Student: The target is a polymerase beta nucleotidyltransferase domain-containing protein from Pseudomonadota, possibly just one domain: MNIEDMKNAVAKWAVTEPIIRKAYVFGSRVRGTHKPNSDLDVAVEIYTLLGDENPLTTWICEAQRLKASIAGIVPMIIDLYWYGGAIETPCVHAGLQDGNIMVFDAEAALPT

The starting binder is a nanobody, numbered sequentially along its chain: EVQLVESGGGLVQAGGSLRLSCVASGITLSTYMSAWYRQPPGNERDWVATILGSTTYYADSVKGRFTVSRDNAKNTLYLQMNSLEPEDTATYYCWDPRNQIWGQGTLVTVSS

Modelled complex:
């Protein structure tokens, strides 16, 4: 599965999930340093569901469901991460800074 | 005030057709992503269809039978539902990711 196919598969997953704001692929497969059996690293920014205090609360409640959902759609092993910014998720932030491709943005063409 | 209002639901016999509308007021519907979901009685809300830019995506259970479209001039999202089946019975909701709001829902009942 090449990088373009991986990008399209993750985007196809993201369109089915109302809480996904943005999705990124990153890690060794994006940098080109991966082994043939390497996982695909995926990071998501999410909306806070009504009734939750912040996005971390939503992630804690939804993470297992989201991981099962992407595994059912994308035909490779996925490491799925929540991205909450440099302060909340510094390791994911560093991974994204090393190289990423944004594959989905729910707000890319906002009306005026 | 800001709201999404679905309409066009009702009782229809199997094999019939309905067109659902989702009209936004107080906001402009996203010109990039908009989606339809449905909640069958006693079940969780399921994804039905997404329009993302000019590309449309469908759940396997409705593919070939349902068509999502958008009229930006009317600030309206549509769902054309053909060849309706009893398992399509649900409350149908539109989703606006920009404002993170759902509509109130419109009930579709398909009788055999």
């Amino acid at each position: 599965m090449n990088i373009e196919d991986m990008k399209n598969a993750v985007a196809k997953w993201a369109v089915t999930e109302p809480i996904i704001r943005k999705a990124y692929v990153f890690g060794s497969r994006v940098r080109g340093t991966h082994k043939p059996n390497s996982d695909l690293d995926v990071a998501v920014e999410i909306y806070t569901l009504l009734g939750d205090e912040n996005p971390l609360t939503t992630w804690i409640c939804e993470a297992q469901r989201l991981k099962a959902s992407i595994a059912g759609i994308v035909p490779m092993i996925i490491d799925l991460y929540w991205y909450g910014g440099a302060i909340e998720t510094p390791c994911v932030h560093a991974g994204l800074q090393d190289g990423n491709i944004m594959v989905f943005d729910a707000e890319a063409a906002l009306p005026t | 005030e800001v709201q999404l209002v679905e309409s066009g639901g009702g009782l229809v016999q199997a094999g019939g057709s309905l067109r659902l509308s989702c009209v936004a007021s107080g906001i402009t519907l996203s010109t990039y992503m908009s989606a339809w979901y449905r909640q069958p009685p006693g079940n969780e809300r399921d994804w039905v269809a997404t329009i993302l830019g000019s590309t449309t995506y469908y759940a396997d259970s409705v593919k070939g039978r349902f068509t999502v479209s958008r009229d930006n001039a009317k600030n309206t999202l549509y769902l054309q539902m053909n060849s309706l089946e009893p398992e399509d019975t649900a409350t149908y909701y539109c989703w606006d990711p920009r404002n993170q709001i759902w509509g109130q829902g419109t009930l579709v009942t398909v009788s055999s």

Where does it sit?

Tutor: On a target surface spanning helix residues Val15 and Thr16, loop residues Pro18 and Tyr47, and the stretch from Phe104 to Leu110. All structures here are computer models, and every effect on binding is predicted from them rather than measured.

Student: Take W95F+P97Q, in CDR3. Binder Trp95 rests on target Pro18, and binder Pro97 on target Tyr47 and Ala106. Is this candidate's binding stronger or weaker?

Tutor: Stronger, by prediction, so it becomes the parent sequence. The pose shifts. Phe95 keeps Pro18, while Gln97 touches Pro18 and Ala106 and hydrogen-bonds to the target backbone at Glu17, Pro18 and Ile20. Binder Arg98 gains a salt bridge to Glu107, and binder Gln100 a backbone bond to Pro18, though binder Thr50 loses its bond to Val15 and Tyr32 leaves Ala108. Glutamine's amide can satisfy exposed backbone as proline cannot, which may help, but the mutations act together.

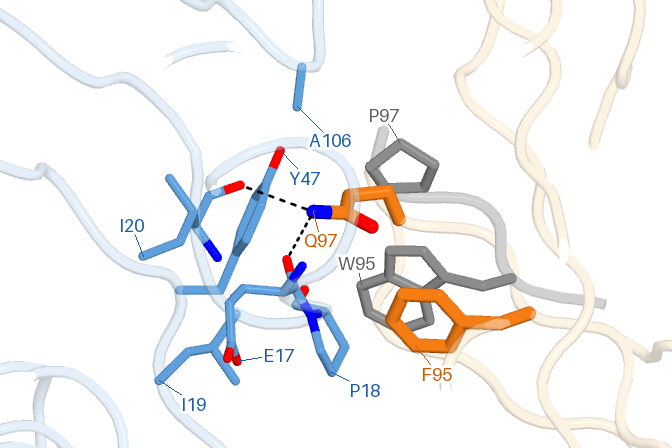
W95F+P97Q near target Glu17, Pro18, Ile20 and Ala106, with old side chains gray, new ones orange and target residues blue. Throughout, dashed lines are the polar contacts of just the one model drawn; the text counts only contacts that most of the models share.

Student: In CDR2, binder Thr50 and Tyr57 both lie against target Val15. How would you describe the impact of T50I+Y57F?

Tutor: Strongly negative, most likely. The model finds no reliable placement, so there are no new contacts to read. Isoleucine may crowd Val15, or the tyrosine hydroxyl may matter.

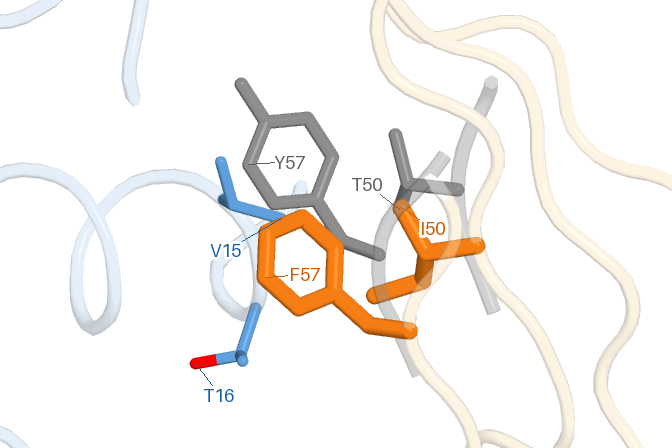
T50I+Y57F beside target Val15 and Thr16.

Student: Binder Leu52, in CDR2, grazes target Asp105 and Ala106, and Phe95 sits on Pro18. Would L52M+F95W bind weaker than the parent sequence, or stronger?

Tutor: Much weaker, in the prediction, with no dependable pose. Tryptophan fits at 95 in the starting design, but perhaps the shifted arrangement leaves it less room. Methionine could also be responsible.

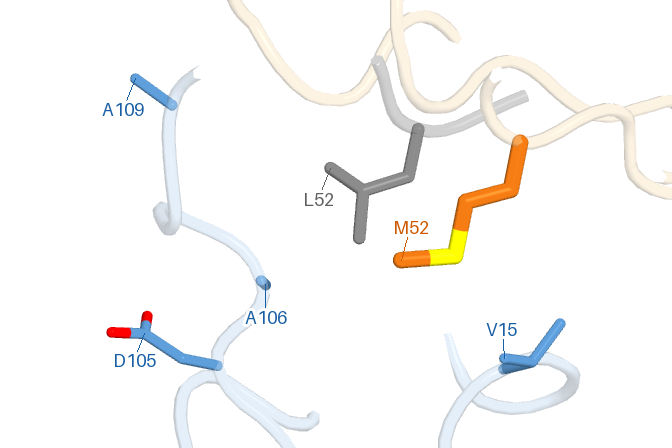
L52M near target Asp105, Ala106 and Ala109.

Student: Binder Thr31, in CDR1, brushes target Leu110 and Pro111, and Arg98 pairs with Glu107. Tell me whether T31K+R98E affects binding.

Tutor: It seems to: predicted binding weakens sharply, and the placement becomes uncertain. Glutamate at 98 would turn attraction to target Glu107 into repulsion, a plausible cause, though Lys31 comes with it.

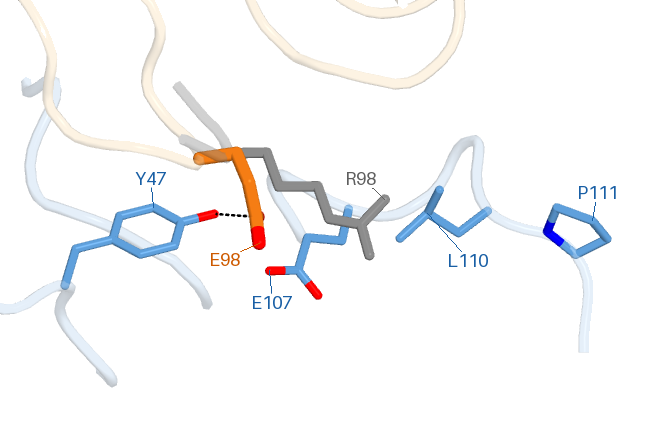
R98E near target Tyr47 and Glu107.

Student: Could T31V+T50F give a tighter hold? Binder Thr31 is at the fringe by Leu110, and Thr50 against Val15.

Tutor: No, a far looser hold is expected, without a trustworthy pose. Both larger residues tried at 50 accompany losses, hinting at limited space, although neither is tested alone.

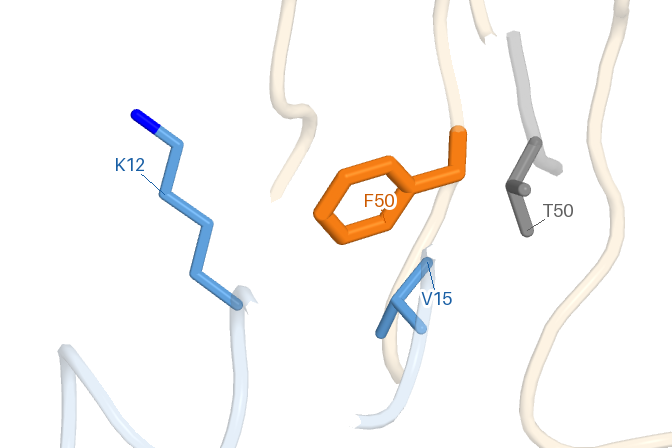
T50F near target Lys12 and Val15.

Student: Binder Met33, in CDR1, contacts target Val15, Phe104 and Ala106, while Arg98 has its salt bridge to Glu107. Pick the word for M33L+R98K: stronger or weaker?

Tutor: Stronger, as modelled, and both mutations carry forward. Leu33 keeps Phe104 and Ala106 but leaves Val15. Lys98 touches Glu107 without the salt bridge. Binder Tyr32 now meets Glu107, and Gln97 loses its bond to Pro18. Leucine, less flexible than methionine, may suit that hydrophobic patch, but the contacts don't clearly explain the gain.

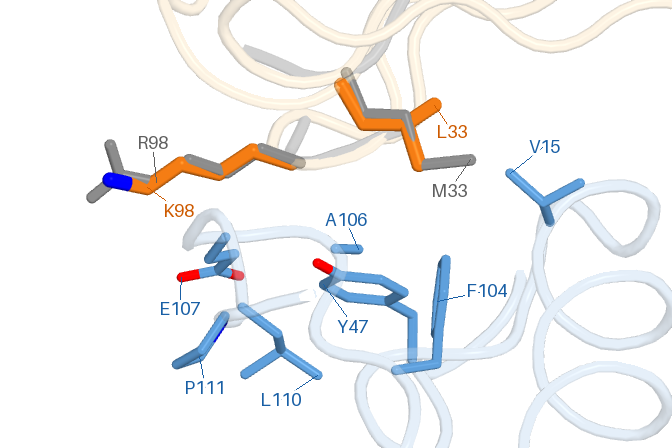
M33L+R98K with target Val15, Phe104, Ala106 and Glu107.

Student: Binder Thr31 now has no consistent partner, and Phe95 still covers target Pro18. What impact does T31K+F95W have?

Tutor: A large negative one, most likely, with no credible placement. Each mutation has appeared in an earlier loss, so blame is uncertain, but enlarging a ring already against the target is my first suspect.

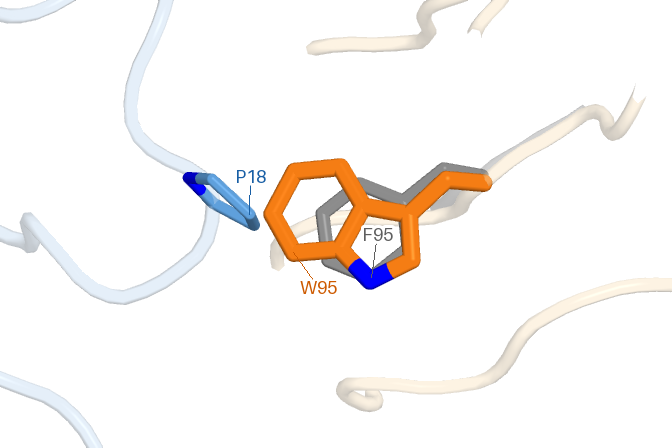
F95W beside target Pro18.

Student: And T31K+T50A, replacing the binder's unengaged Thr31 and the Thr50 that leans on target Val15: weaker or stronger?

Tutor: Stronger, the prediction says, making this the parent sequence. Lys31 just reaches target Glu107, Ala50 only skims Val15, and binder Leu52 settles onto Ala108 and Ala109. A smaller residue at 50 may let CDR2 seat better, and lysine suits an acidic neighbour. Credit is shared, but Lys31 is evidently tolerable here, which casts more suspicion on its earlier companions.

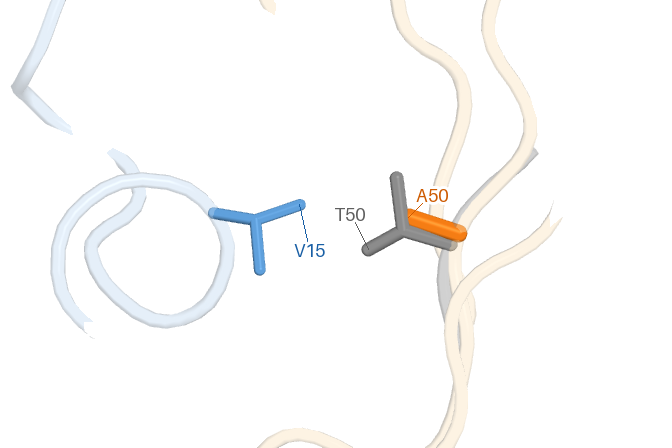
T50A beside target Val15.

Student: Binder Tyr32 touches target Glu107. Leu33 nestles against Phe104 and Ala106, with a backbone-to-backbone hydrogen bond to the latter. Does Y32F+L33A affect binding?

Tutor: It appears to: computed binding falls steeply, and no pose is convincing. Alanine could keep the backbone bond but would give up most of the hydrophobic contact, while phenylalanine removes a hydroxyl near an acid. Either might matter.

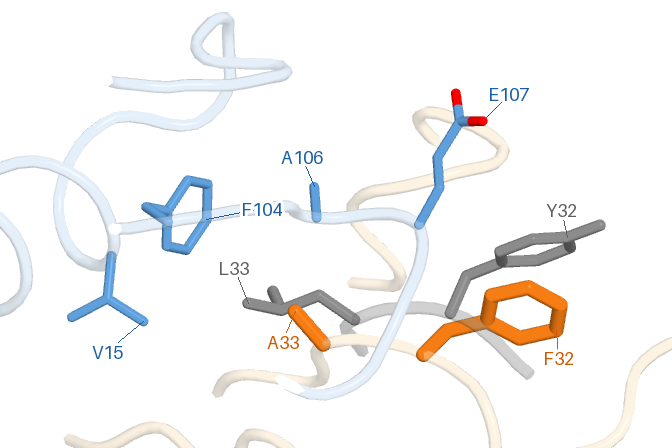
Y32F+L33A near target Phe104, Ala106 and Glu107.

Student: Could L33F+L52R tighten the hold? Binder Leu33 covers target Phe104 and Ala106, and Leu52 covers Ala108 and Ala109.

Tutor: No, the predicted hold is much looser and the placement unreliable. A rigid ring may overfill the space at 33, and charged arginine seems a poor partner for two alanines.

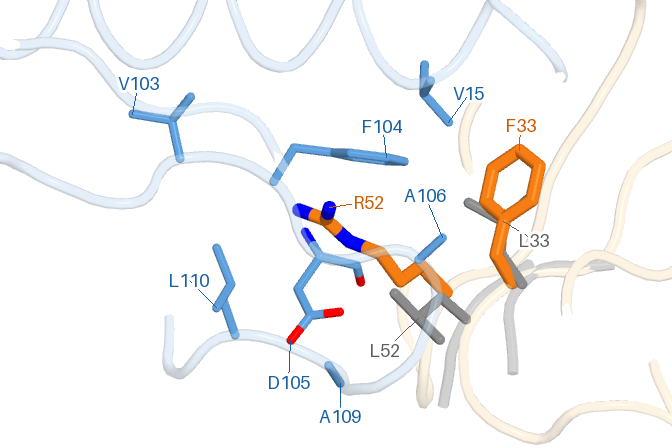
L33F+L52R laid onto the parent sequence's pose, near target Phe104, Ala106 and Ala109.

Student: Binder Lys31 lightly touches target Glu107, and Lys98 lies against it. Stronger or weaker for K31E+K98F?

Tutor: Far weaker, by prediction, though a pose survives. Phe98 still touches Glu107, while Glu31 grazes Ala109 and Leu110. Binder Tyr32 trades Glu107 for Leu110, and Leu52 loses both alanines. Replacing two positive charges with an acid and a ring probably makes this acidic spot less welcoming.

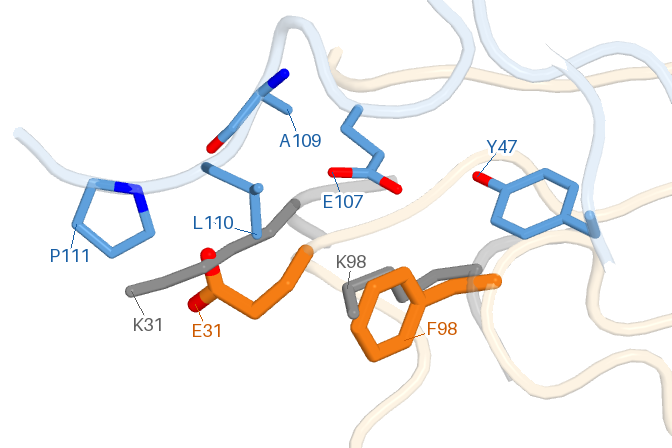
K31E+K98F near target Glu107, Ala109 and Leu110.

Student: Binder Phe95 meets target Pro18. Gln97 touches Pro18 and Ala106 and bonds to the backbone of Glu17 and Ile20. How would you rate F95W+Q97M?

Tutor: Heavily negative, most likely, with no secure pose. Methionine is about as long as glutamine but cannot reproduce those hydrogen bonds. Still, every return to Trp95 has accompanied a loss, so methionine may not be the whole cause.

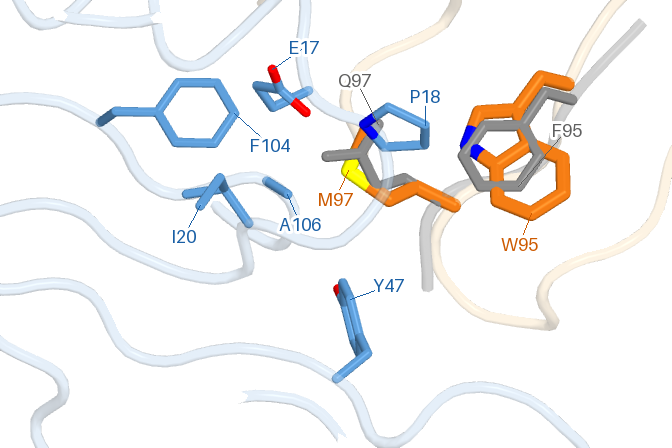
F95W+Q97M near target Glu17, Pro18, Ile20 and Ala106.

Student: Y32K+Q97F replaces the binder's tyrosine against target Glu107 and the glutamine bonded to Glu17 and Ile20. Would it bind weaker or stronger?

Tutor: Much weaker, in the model, which cannot place it with confidence. Lysine might complement Glu107 but sacrifices the ring, and phenylalanine at 97 adds bulk while offering the target backbone no hydrogen bond.

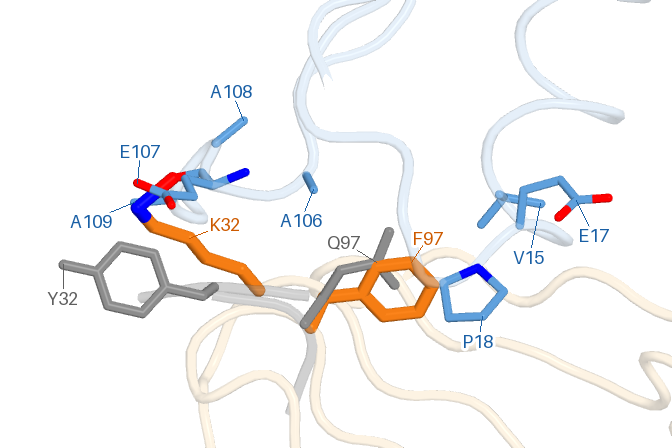
Y32K+Q97F near target Glu17, Pro18 and Glu107.

Student: Binder Leu52 sits on target Ala108 and Ala109, and Tyr57 on Val15. Tell me whether L52I+Y57F changes binding.

Tutor: It seems to: predicted binding weakens greatly. Ile52 only grazes Ala108, perhaps because branching nearer the backbone alters its reach. Phe57 keeps Val15, and binder Lys63 is no longer close to target Lys12, which should ease repulsion. Lost contact at 52 is the visible cost, but Y57F now features in two losses.

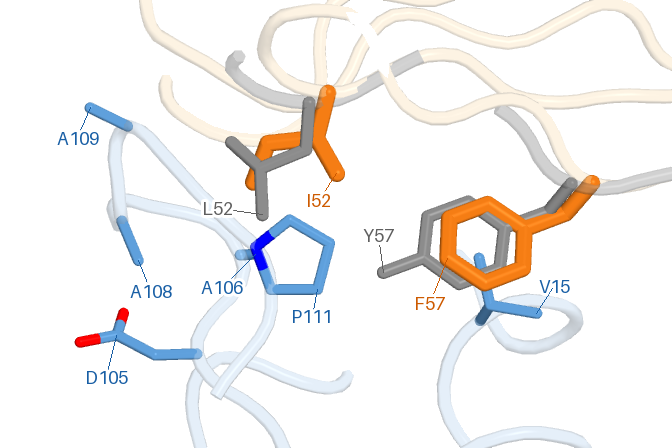
L52I+Y57F near target Val15, Ala108 and Ala109.

Student: Binder Thr55, in CDR2, has no regular partner. Gln100, in CDR3, rests on target Tyr47 and bonds to Pro18's backbone. Could T55E+Q100D grip more tightly?

Tutor: No, a far looser grip is predicted, with no firm placement. Aspartate is shorter and cannot donate a side-chain hydrogen bond to Pro18's carbonyl. Two added negative charges may also suit this fairly acidic target poorly.

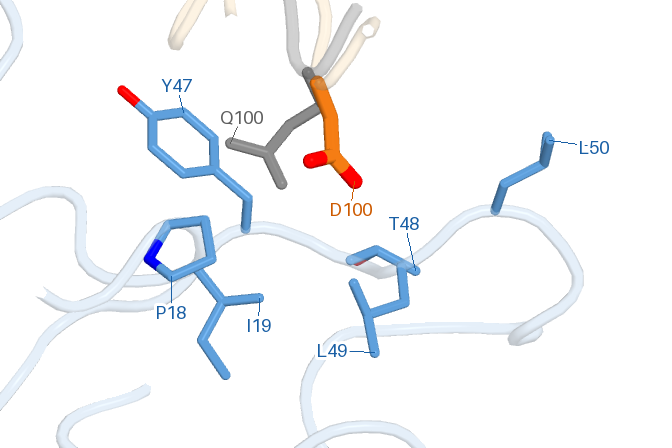
Q100D laid onto the parent sequence's pose, near target Pro18 and Tyr47.

Student: L33H+Q100D changes binder Leu33, against target Phe104 and Ala106, and Gln100, against Pro18 and Tyr47. Stronger or weaker?

Tutor: Much weaker, as computed, and the pose is again doubtful. Histidine brings a polar ring to a hydrophobic patch, though Asp100 recurs and could be enough by itself.

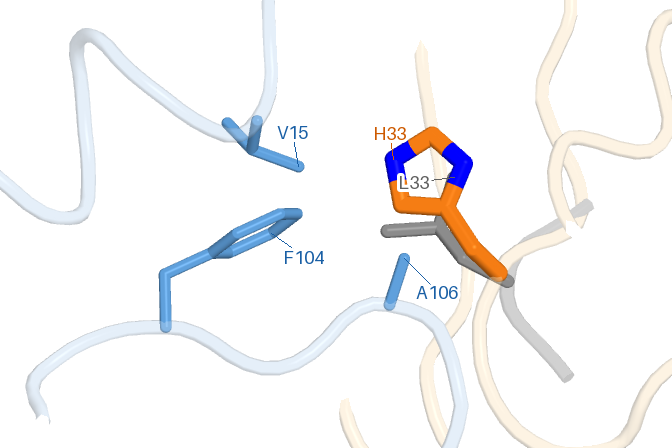
L33H laid onto the parent sequence's pose, near target Val15, Phe104 and Ala106.

Student: Binder Gln97 bonds to the target backbone at Glu17 and Ile20, and Lys98 touches Glu107. Describe the impact of Q97E+K98R.

Tutor: Strongly negative, most likely, without a reliable pose. Arginine at 98 is accommodated in an earlier parent sequence, so I suspect glutamate. It keeps glutamine's shape but replaces the hydrogen-bond donor with a negative charge.

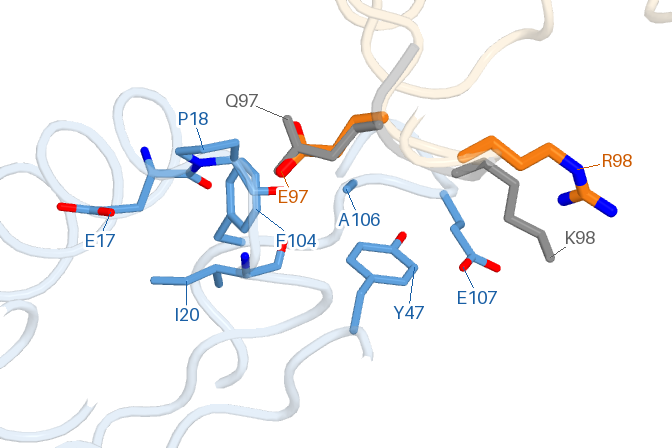
Q97E+K98R laid onto the parent sequence's pose, near target Glu17, Ile20 and Glu107.

Student: Which design comes out best overall?

Tutor: The one carrying T31K+M33L+T50A+W95F+P97Q+R98K, with a confidently modelled interface and far better predicted binding than the start: EVQLVESGGGLVQAGGSLRLSCVASGITLSKYLSAWYRQPPGNERDWVAAILGSTTYYADSVKGRFTVSRDNAKNTLYLQMNSLEPEDTATYYCFDQKNQIWGQGTLVTVSS

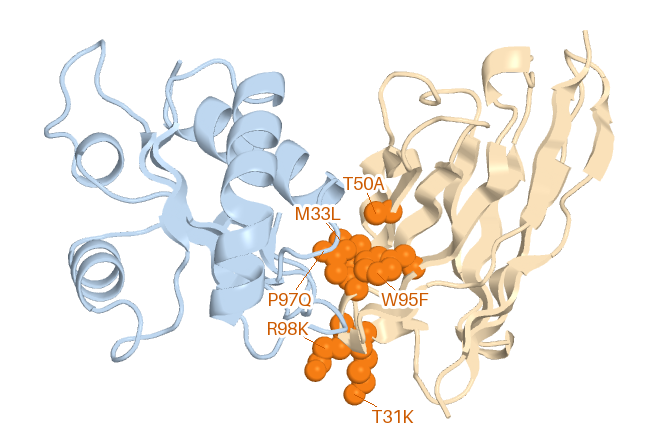
The final complex, with the target pale blue, the binder pale orange and side chains that differ from the start as orange spheres.

Student: So what does this target want from a binder?

Tutor: Mutations come in pairs, so individual preferences are inferences. Around target Pro18, the predictions favor binder Phe95, alongside the unchanged framework residues Tyr37 and Trp102, with glutamines at 97 and 100 bonding to the loop's backbone. Binder Tyr37 also bonds to Thr16's backbone.

They favor leucine at binder 33 against target Phe104 and Ala106, and at 52 against Ala108 and Ala109. Near target Val15, they favor a small residue at 50 with binder Trp47 and Tyr57 retained. Around target Glu107, they favor binder Tyr32 and positive charges at 31 and 98.

The things to avoid, by these predictions, are bulk at binder 50, a return to tryptophan at 95, losing the amide at 97 or 100, acids facing target Glu107, and replacements that spoil the fit of either leucine.